# Shaping a minibinder against thiosulfate sulfurtransferase PspE

The surface this binder covers on PspE, a thiosulfate sulfurtransferase from Bacteroidota, is a largely hydrophobic patch where a helix meets neighbouring strands, with charged residues along one edge. The binder is a helical miniprotein of 84 residues. All structures and binding outcomes here come from computer modelling, and none is measured.

Target sequence: MQRLFLSLLFLMSVMTLRAQVYDLEPGIFLQMIEANPHAQVLDLRDPLEFEYRHIPGAVNIQPASVYFLEEVRNQLSASDTLYIYCRMGKSTKEVTQLLLDNGYRVIFNLRGGSVAWDAHLDKERRRKKR

Starting binder: QLSPALFMFATLAKAGSLTKDSVIQIMLIFQPQQNGQNYQGYEDEREEFEELEEEFEDMSLDELVKYFAEQYPEFKELADEYLQ

The two are predicted to dock like this:
Amino acid sequence: MQRLFLSLLFLMSVMTLRAQVYDLEPGIFLQMIEANPHAQVLDLRDPLEFEYRHIPGAVNIQPASVYFLEEVRNQLSASDTLYIYCRMGKSTKEVTQLLLDNGYRVIFNLRGGSVAWDAHLDKERRRKKR
Amino acid sequence: QLSPALFMFATLAKAGSLTKDSVIQIMLIFQPQQNGQNYQGYEDEREEFEELEEEFEDMSLDELVKYFAEQYPEFKELADEYLQ
């Protein structure tokens, strides 16, 4: 009886969709956010970079803060998709693993970070001018 | 829970923002799930992305959406709504 109940709980947890991080090309990442004005966007960069320029509506929370998880949980829901970016796109692996371990099941990461995003926008502006 | 690929397609189609590149990205996310595999998200995917861009270079967006929906019935209803 107790063994059957525990087996059902285990089966239910195994059938849950696996939490994952999906790297999106800069143009597609931005299209997803623009298509959903309620998109939850987490900016992991330092505050000076954020103040200079950031994705509209993004929340800036520093990973080095001892209160990082508390701030994320207070401002960003684990029940919804999370859009995340840093400067270079490589420093997000440790942060995304932390978020996956704490209930954030679907994370879209900006491939190449805000640097790749800026390069993409510059390339598109030059192509359209000529 | 919608799969990430279905969520992306529905989101961009509803907003009128689908592009050939976004459909290709959705294909790359969905194909491993069809084979019971996890999405990888590595440099090999970037090369595969560029190969698919070249493969579909002569298709219109609408042709690509139709092709994609024929390959993956899960997207047929969303694609039909987009194409009407």

At the start, the binder's first helix lays Pro4, Phe7, Met8, Thr11, Leu12 and Ala15 across the target's Tyr22, Leu24, Gln31, Met32, Ala35 and Phe108. Its second helix, a loop and its third helix extend the interface toward the target's Arg111. Each round mutates the best design so far and is compared with it.

## The loop and third helix

What is the expected binding outcome of Q40S+R46H?

Result: Binding likely improves. The binder's Arg46, in the third helix, only grazes the target's Arg111, whereas His46 rests against it and hydrogen bonds to the target's Glu25. A mostly neutral ring plausibly fits between these opposite charges better than another positive side chain. Loop position 40 has no lasting contact either way, and the binder's Tyr39 leaves the target's Tyr22. The mutations share the credit, and both are carried forward.

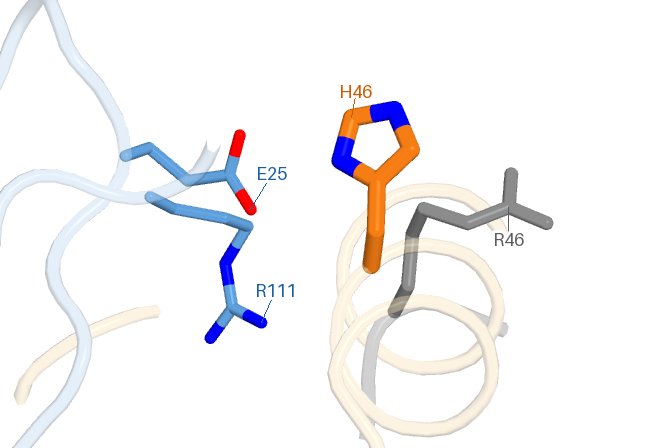
R46H beside the target's Glu25 and Arg111, with the old side chain gray, the new one orange and target residues blue. Throughout, dashed lines are the polar contacts of just the one model drawn; a bond that most other predictions lack is treated as absent in the text.

Is Y42W+F49Y predicted to impair binding?

Result: Yes, severely. In the loop, Trp42 leans on the target's Arg111 but lacks the backbone hydrogen bond that Tyr42 makes there. In the third helix, Tyr49 gives up Phe49's contacts with the target's Glu25 and Ile28, and the binder shifts. Either enlarged ring could be responsible, and neither is kept.

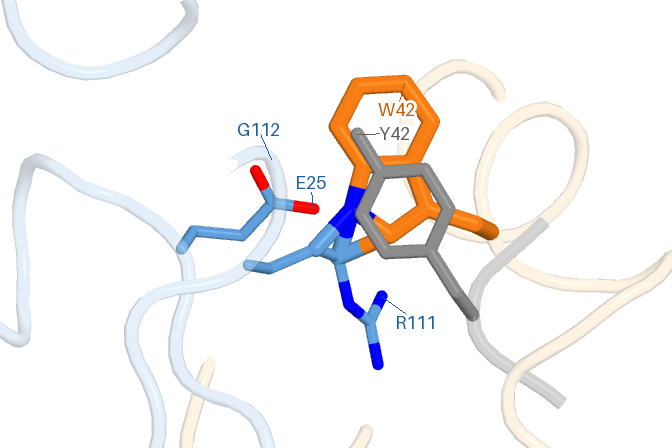
Y42W with the target's Glu25, Arg111 and Gly112.

Will Y39F let the binder engage the target more strongly in the model?

Result: No, about as strongly. Tyr39 in the binder's loop merely brushes the target's Val21, and Phe39 has no stable contact, so the hydroxyl seems to contribute little. Tyr39 stays.

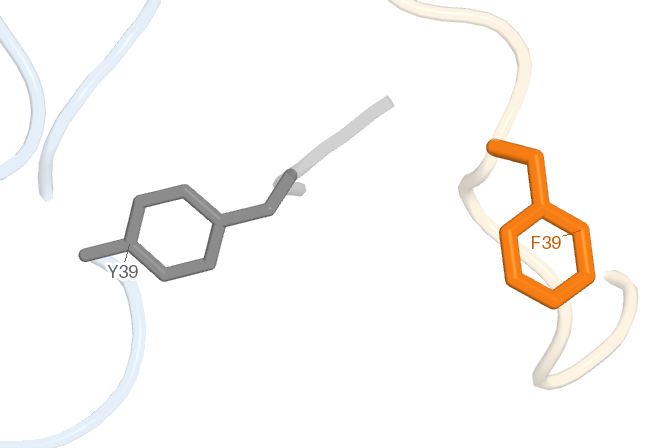
Y39F, with the old binder laid onto the new pose and no target residue near enough to draw.

## The hydrophobic patch and its charged edge

Does L12V make this a better or a worse binder, by prediction?

Result: A much worse binder. Leu12, in the first helix, lies against the target's Gln31 and Met32. With valine, the model cannot place the binder reliably, so the new contacts are unknown. Valine is shorter and less comfortable in a helix, and either property could matter. Leu12 stays.

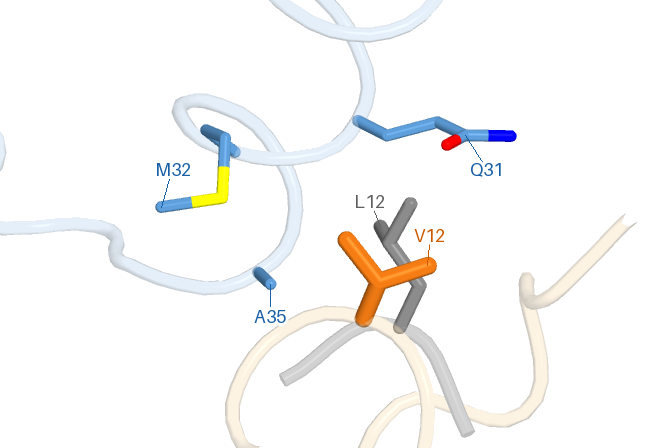
L12V with the target's Gln31, Met32 and Ala35.

How does F7Y affect predicted recognition of the target?

Result: Recognition looks essentially the same. In the first helix, Tyr7 preserves Phe7's packing against the target's Met32 and Phe108 and also reaches Thr81. There appears to be room for the hydroxyl but no reward for it, so Phe7 stays.

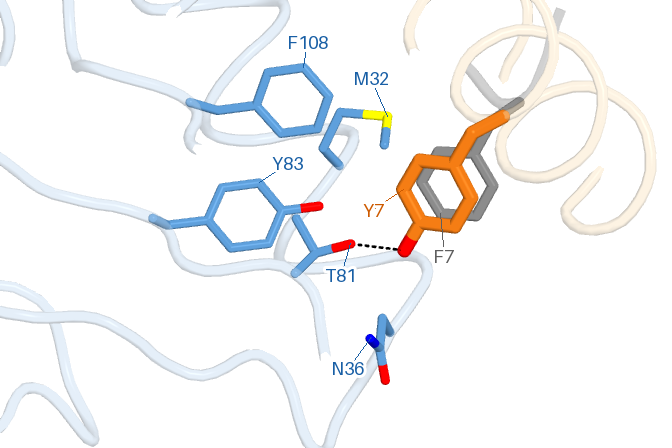
F7Y among the target's Met32, Thr81 and Phe108.

What binding outcome is expected from Q33E+H46R?

Result: Binding is likely impaired. The restored Arg46 forms a salt bridge with the target's Glu25 but loses histidine's packing against Glu25 and Arg111. Position 33, in the second helix, trades a faint touch on the target's Gln20 for faint touches on Leu17 and Tyr22. A new salt bridge does not guarantee a gain, and the pair is dropped.

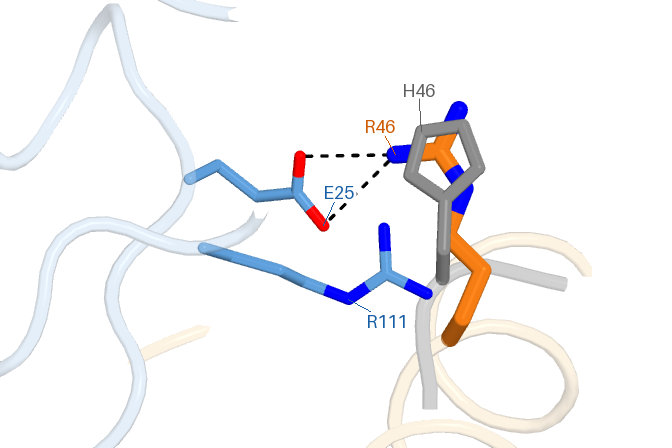
H46R with the target's Glu25 and Arg111.

Does M8F impair modelled binding?

Result: Yes, greatly. The binder's Met8 nestles among the target's Leu24, Met32 and Phe108, and with phenylalanine no trustworthy bound arrangement emerges. A flexible methionine can probably adapt to a space that a rigid ring cannot. Met8 is retained.

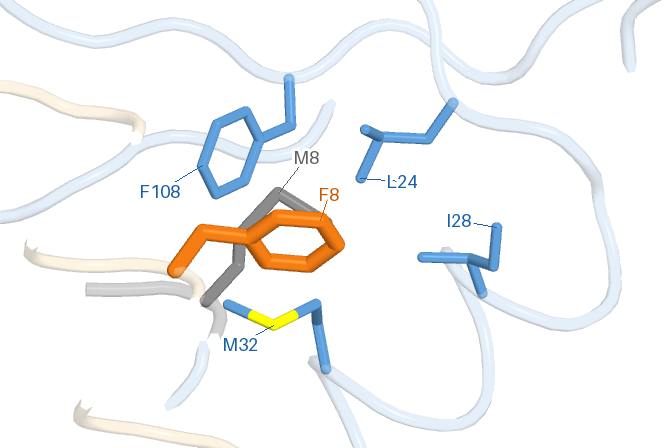
M8F amid the target's Leu24, Ile28, Met32 and Phe108.

Is I29V+H46E expected to make the binder engage more strongly?

Result: No, far less strongly. Val29 in the second helix still contacts the target's Tyr22, as Ile29 does. Glu46, however, loses the hydrogen bond to the target's Glu25 and scarcely reaches it or Arg111. The binder's Gln25 also loses a hydrogen bond to the target backbone, and its Phe49 leaves the target's Ile28. Repulsion between the glutamates is a plausible cause, though the valine may contribute. Both are discarded.

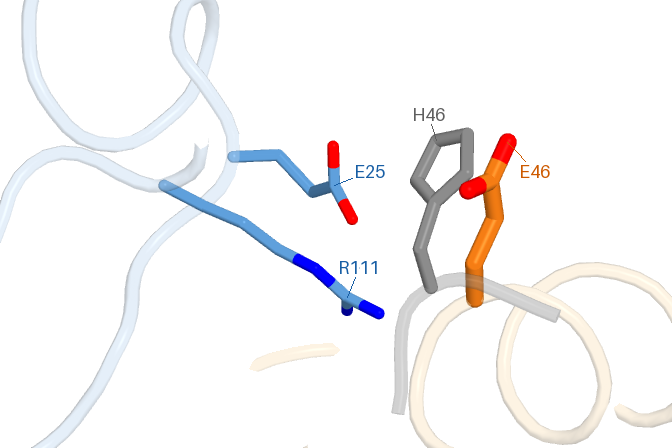
H46E near the target's Glu25 and Arg111.

Would you expect H46Y to give a better or a worse binder?

Result: A far worse binder, by prediction. Tyr46 retains none of histidine's contacts with the target's Glu25 and Arg111. The binder moves, and its Gln25 and Phe49 also lose their hold on Glu25. This lone mutation suggests that a ring is not enough: histidine's compact size and hydrogen-bonding geometry seem to matter. His46 stays.

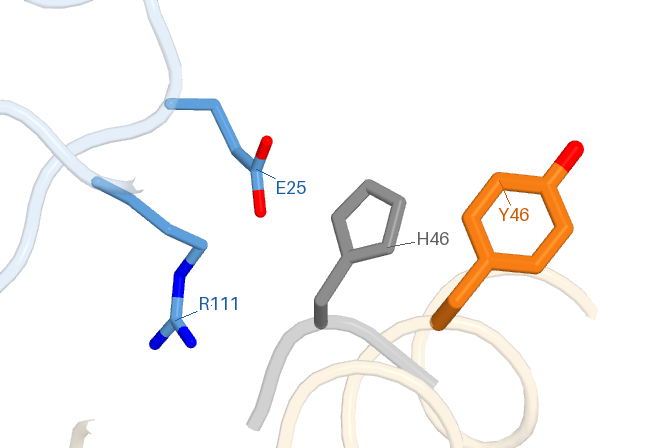
H46Y with the target's Glu25 and Arg111.

What does Q33E+F49Y do to modelled recognition?

Result: Recognition suffers. Position 33 remains marginal, while Tyr49 keeps the contact with the target's Glu25 but loses Ile28. The binder shifts, and its Glu45 no longer forms a salt bridge with the target's Arg111. Both Tyr49 designs lose Ile28, hinting that a hydroxyl suits this hydrophobic spot poorly, although neither tests it alone. The pair is set aside.

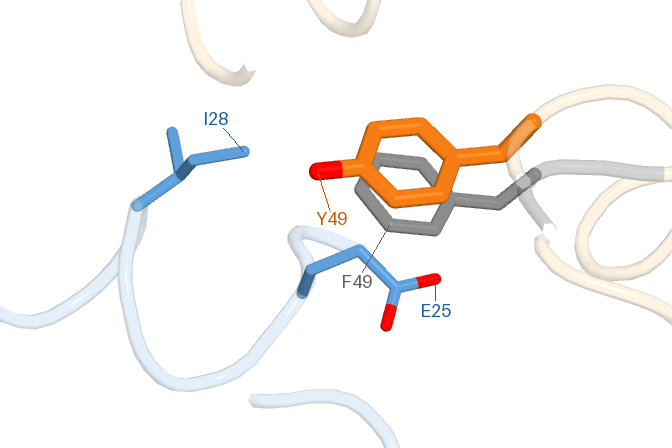
F49Y beside the target's Glu25 and Ile28.

## Along the target's strand and helix

What is the expected effect of Y39G+Y42S on binding?

Result: Binding likely improves. Gly39 gives up only a glancing contact with the target's Val21. Ser42 keeps the backbone hydrogen bond to the target's Arg111 and adds side-chain hydrogen bonds to Asp23 and Arg111 as the binder repositions. Removing bulky rings may let the loop settle against this polar edge. Neither mutation is isolated, and both are carried forward.

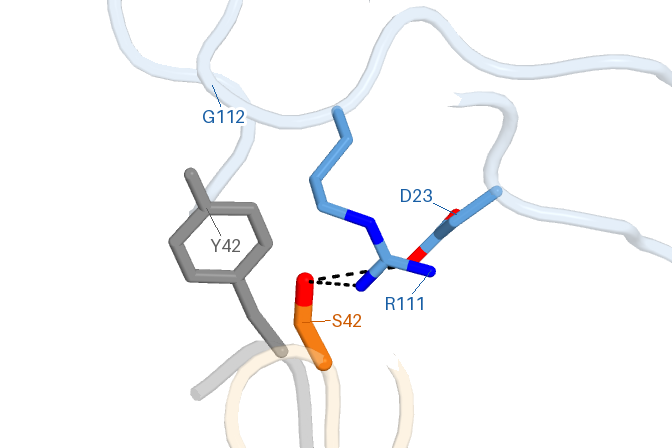
Y42S with the target's Asp23, Arg111 and Gly112.

Is binding predicted to be impaired by M8V+A15F?

Result: Yes, heavily. Val8 still meets the target's Met32 and Phe108 but misses Leu24. Further along the first helix, Phe15 contacts only the target's Ala35, just as Ala15 does, and the binder shifts. Lost reach at position 8 or excess bulk at position 15 could each explain the decline. Neither is kept.

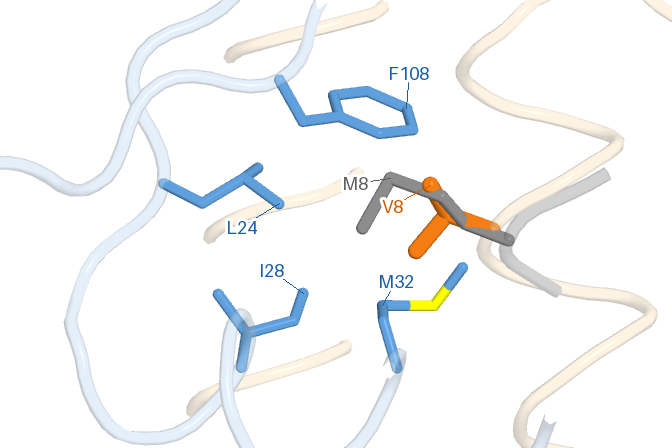
M8V among the target's Leu24, Ile28, Met32 and Phe108.

Will P32A make the modelled binder engage more strongly?

Result: Yes, more strongly. Pro32, in the binder's second helix, has no lasting target contact, and Ala32 only skims the target's Tyr22. The larger changes lie elsewhere: as the binder resettles, its Pro4 meets the target's Gln20, its Gln33 settles on Tyr22, and its Gly39 forms a backbone-to-backbone hydrogen bond with Val21. Ser42 loses its side-chain bond to the target's Arg111. Proline cannot donate a helical hydrogen bond, so alanine may help by relaxing the local backbone. P32A is carried forward.

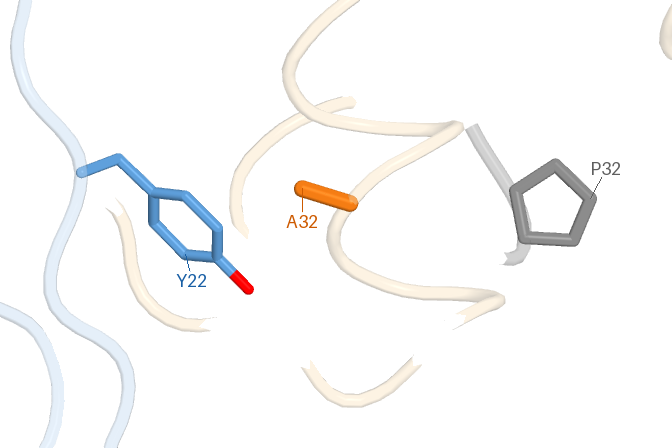
P32A near the target's Tyr22, with the old binder laid onto the new pose.

Is Q33E+E45V predicted to yield a better or a worse binder?

Result: Neither; it stays comparable. Glu33 loosens Gln33's contact with the target's Tyr22. Val45, in the third helix, removes a negative charge near the target's Asp23 and makes no stable contact itself. The binder's Gly39 and Ser40 gain hydrogen bonds to Asp23, and its His46 gains one to Arg111, without a net benefit. The pair is not adopted.

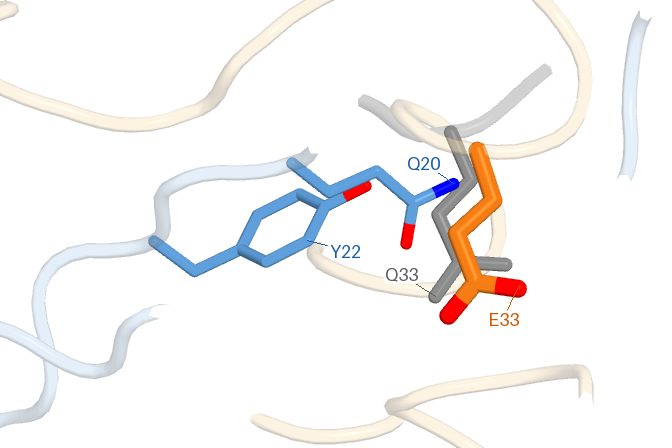
Q33E with the target's Gln20 and Tyr22.

How does E45A change predicted recognition?

Result: Recognition looks essentially unchanged. Alanine also removes the like-charge pairing with the target's Asp23, and the binder's His46 again gains a hydrogen bond to Arg111. The apparent repulsion seems to cost little, perhaps because water screens it. Glu45 stays.

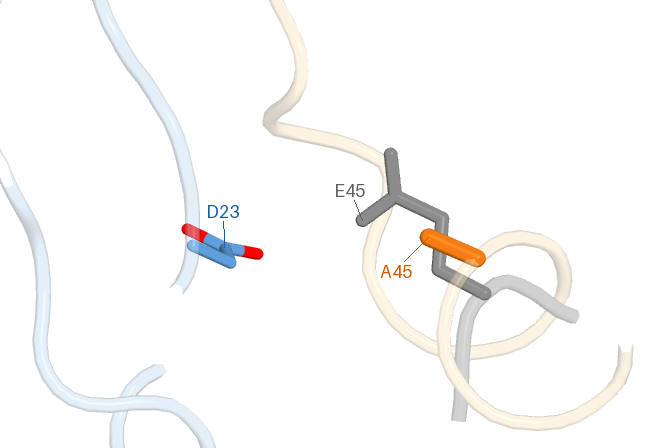
E45A beside the target's Asp23.

## The periphery of the interface

What outcome is expected for binding with Q33E+Y67E?

Result: Binding is likely comparable. Glu33 exchanges packing on the target's Tyr22 for a backbone hydrogen bond to Arg18, possibly an even trade. Position 67, in the fourth helix, has no persistent target contact as either residue. Neither mutation is kept.

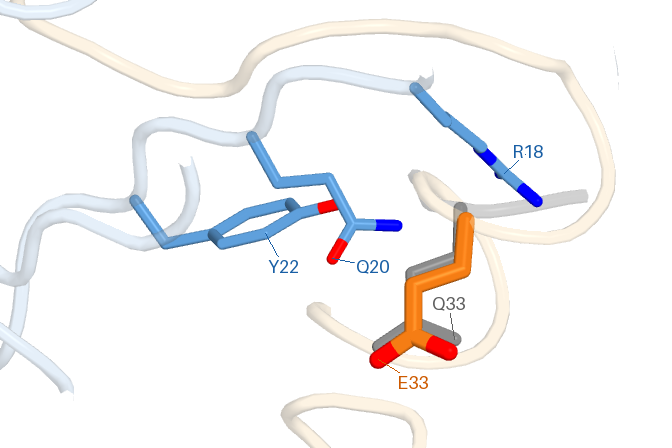
Q33E with the target's Arg18, Gln20 and Tyr22.

Does Q1P+L6Q impair binding in the prediction?

Result: No; binding is left intact. Neither the binder's first residue nor position 6 in its first helix holds a contact with the target, before or after, which probably explains the tolerance. The best design so far is unchanged.

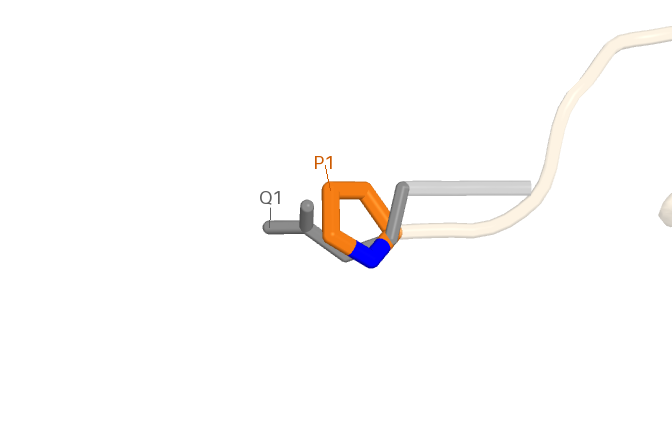
Q1P, with no target residue close enough to be drawn.

Will Q33E alone let the binder engage more strongly, as modelled?

Result: No, about as strongly. Glu33 just brushes the target's Tyr22, so glutamine's firmer contact appears dispensable. This points toward H46R and F49Y as the causes of the earlier losses in which Q33E took part, although those rounds use an older design. Gln33 stays.

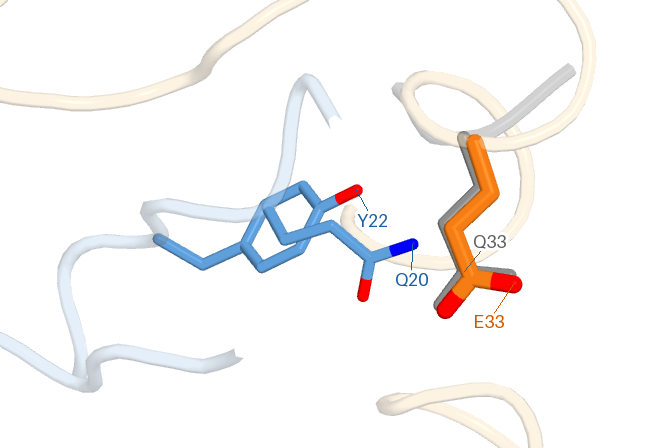
Q33E alongside the target's Gln20 and Tyr22.

Does S22D turn this into a better or a worse predicted binder?

Result: A worse binder. Ser22, in the second helix, lightly touches the target's Ile28 and Gln31, whereas Asp22 presses on Ile28 and hydrogen bonds to Gln31. The binder's Leu12 and Ile26 also reach Ile28, but its Phe49 loses that contact and its Ala15 leaves the target's Ala35. Placing a charge against a hydrophobic side chain may cost more than the new contacts return. Ser22 stays.

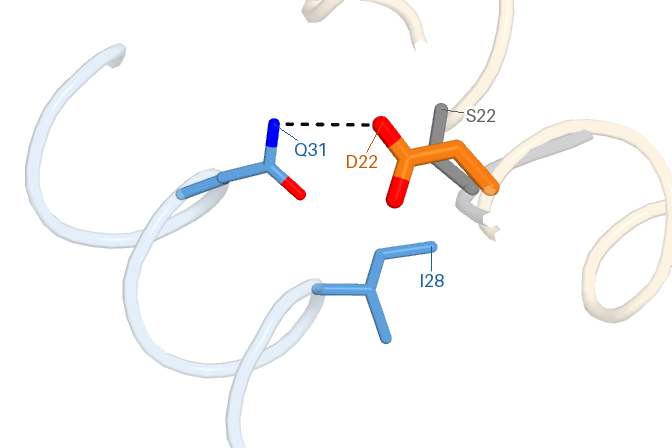
S22D with the target's Ile28 and Gln31.

## What this target wants

The best design overall carries P32A+Y39G+Q40S+Y42S+R46H. It is predicted to bind far better than the starting design, and its interface is modelled with confidence.

Final binder: QLSPALFMFATLAKAGSLTKDSVIQIMLIFQAQQNGQNGSGSEDEHEEFEELEEEFEDMSLDELVKYFAEQYPEFKELADEYLQ

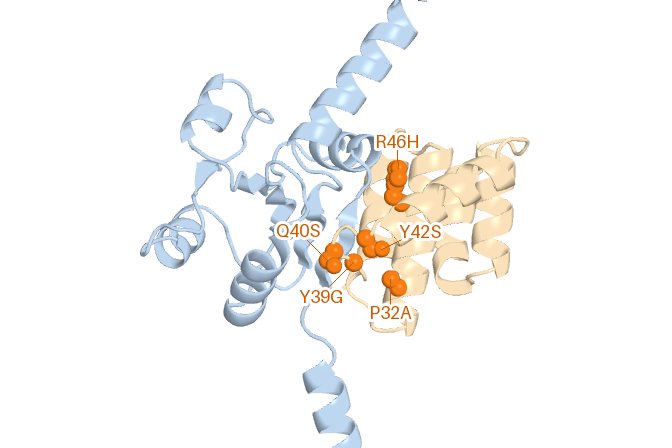
The whole final complex, with the target pale blue, the binder pale orange and side chains that differ from the start as orange spheres.

The predictions favor a closely fitted hydrophobic first helix. They prefer flexible Met8 against the target's Leu24, Met32 and Phe108, and Leu12 against Gln31 and Met32. Position 7 accepts phenylalanine or tyrosine, with the binder's Pro4, Thr11 and Ala15 completing this face.

In the second helix, they favor alanine over proline at position 32, and retain Ile29 on the target's Tyr22 and Gln25 bonded to the target's backbone. In the loop, they favor the small residues Gly39 and Ser42, with the binder's backbone hydrogen bonding to the target's Val21, Asp23 and Arg111. In the third helix, they favor His46 between the target's Glu25 and Arg111, and Phe49 on Ile28; every round that loses the latter contact fares worse.

The predictions argue against phenylalanine at binder position 8, valine at 12, aspartate at 22 and tyrosine at 46. Valine at 8 or 29, phenylalanine at 15, tryptophan at 42, arginine or glutamate at 46 and tyrosine at 49 are suspect, but are tested only in pairs. Binder positions 1, 6, 33, 45 and 67 tolerate the substitutions tried, and extra contacts alone are no assurance of better predicted binding.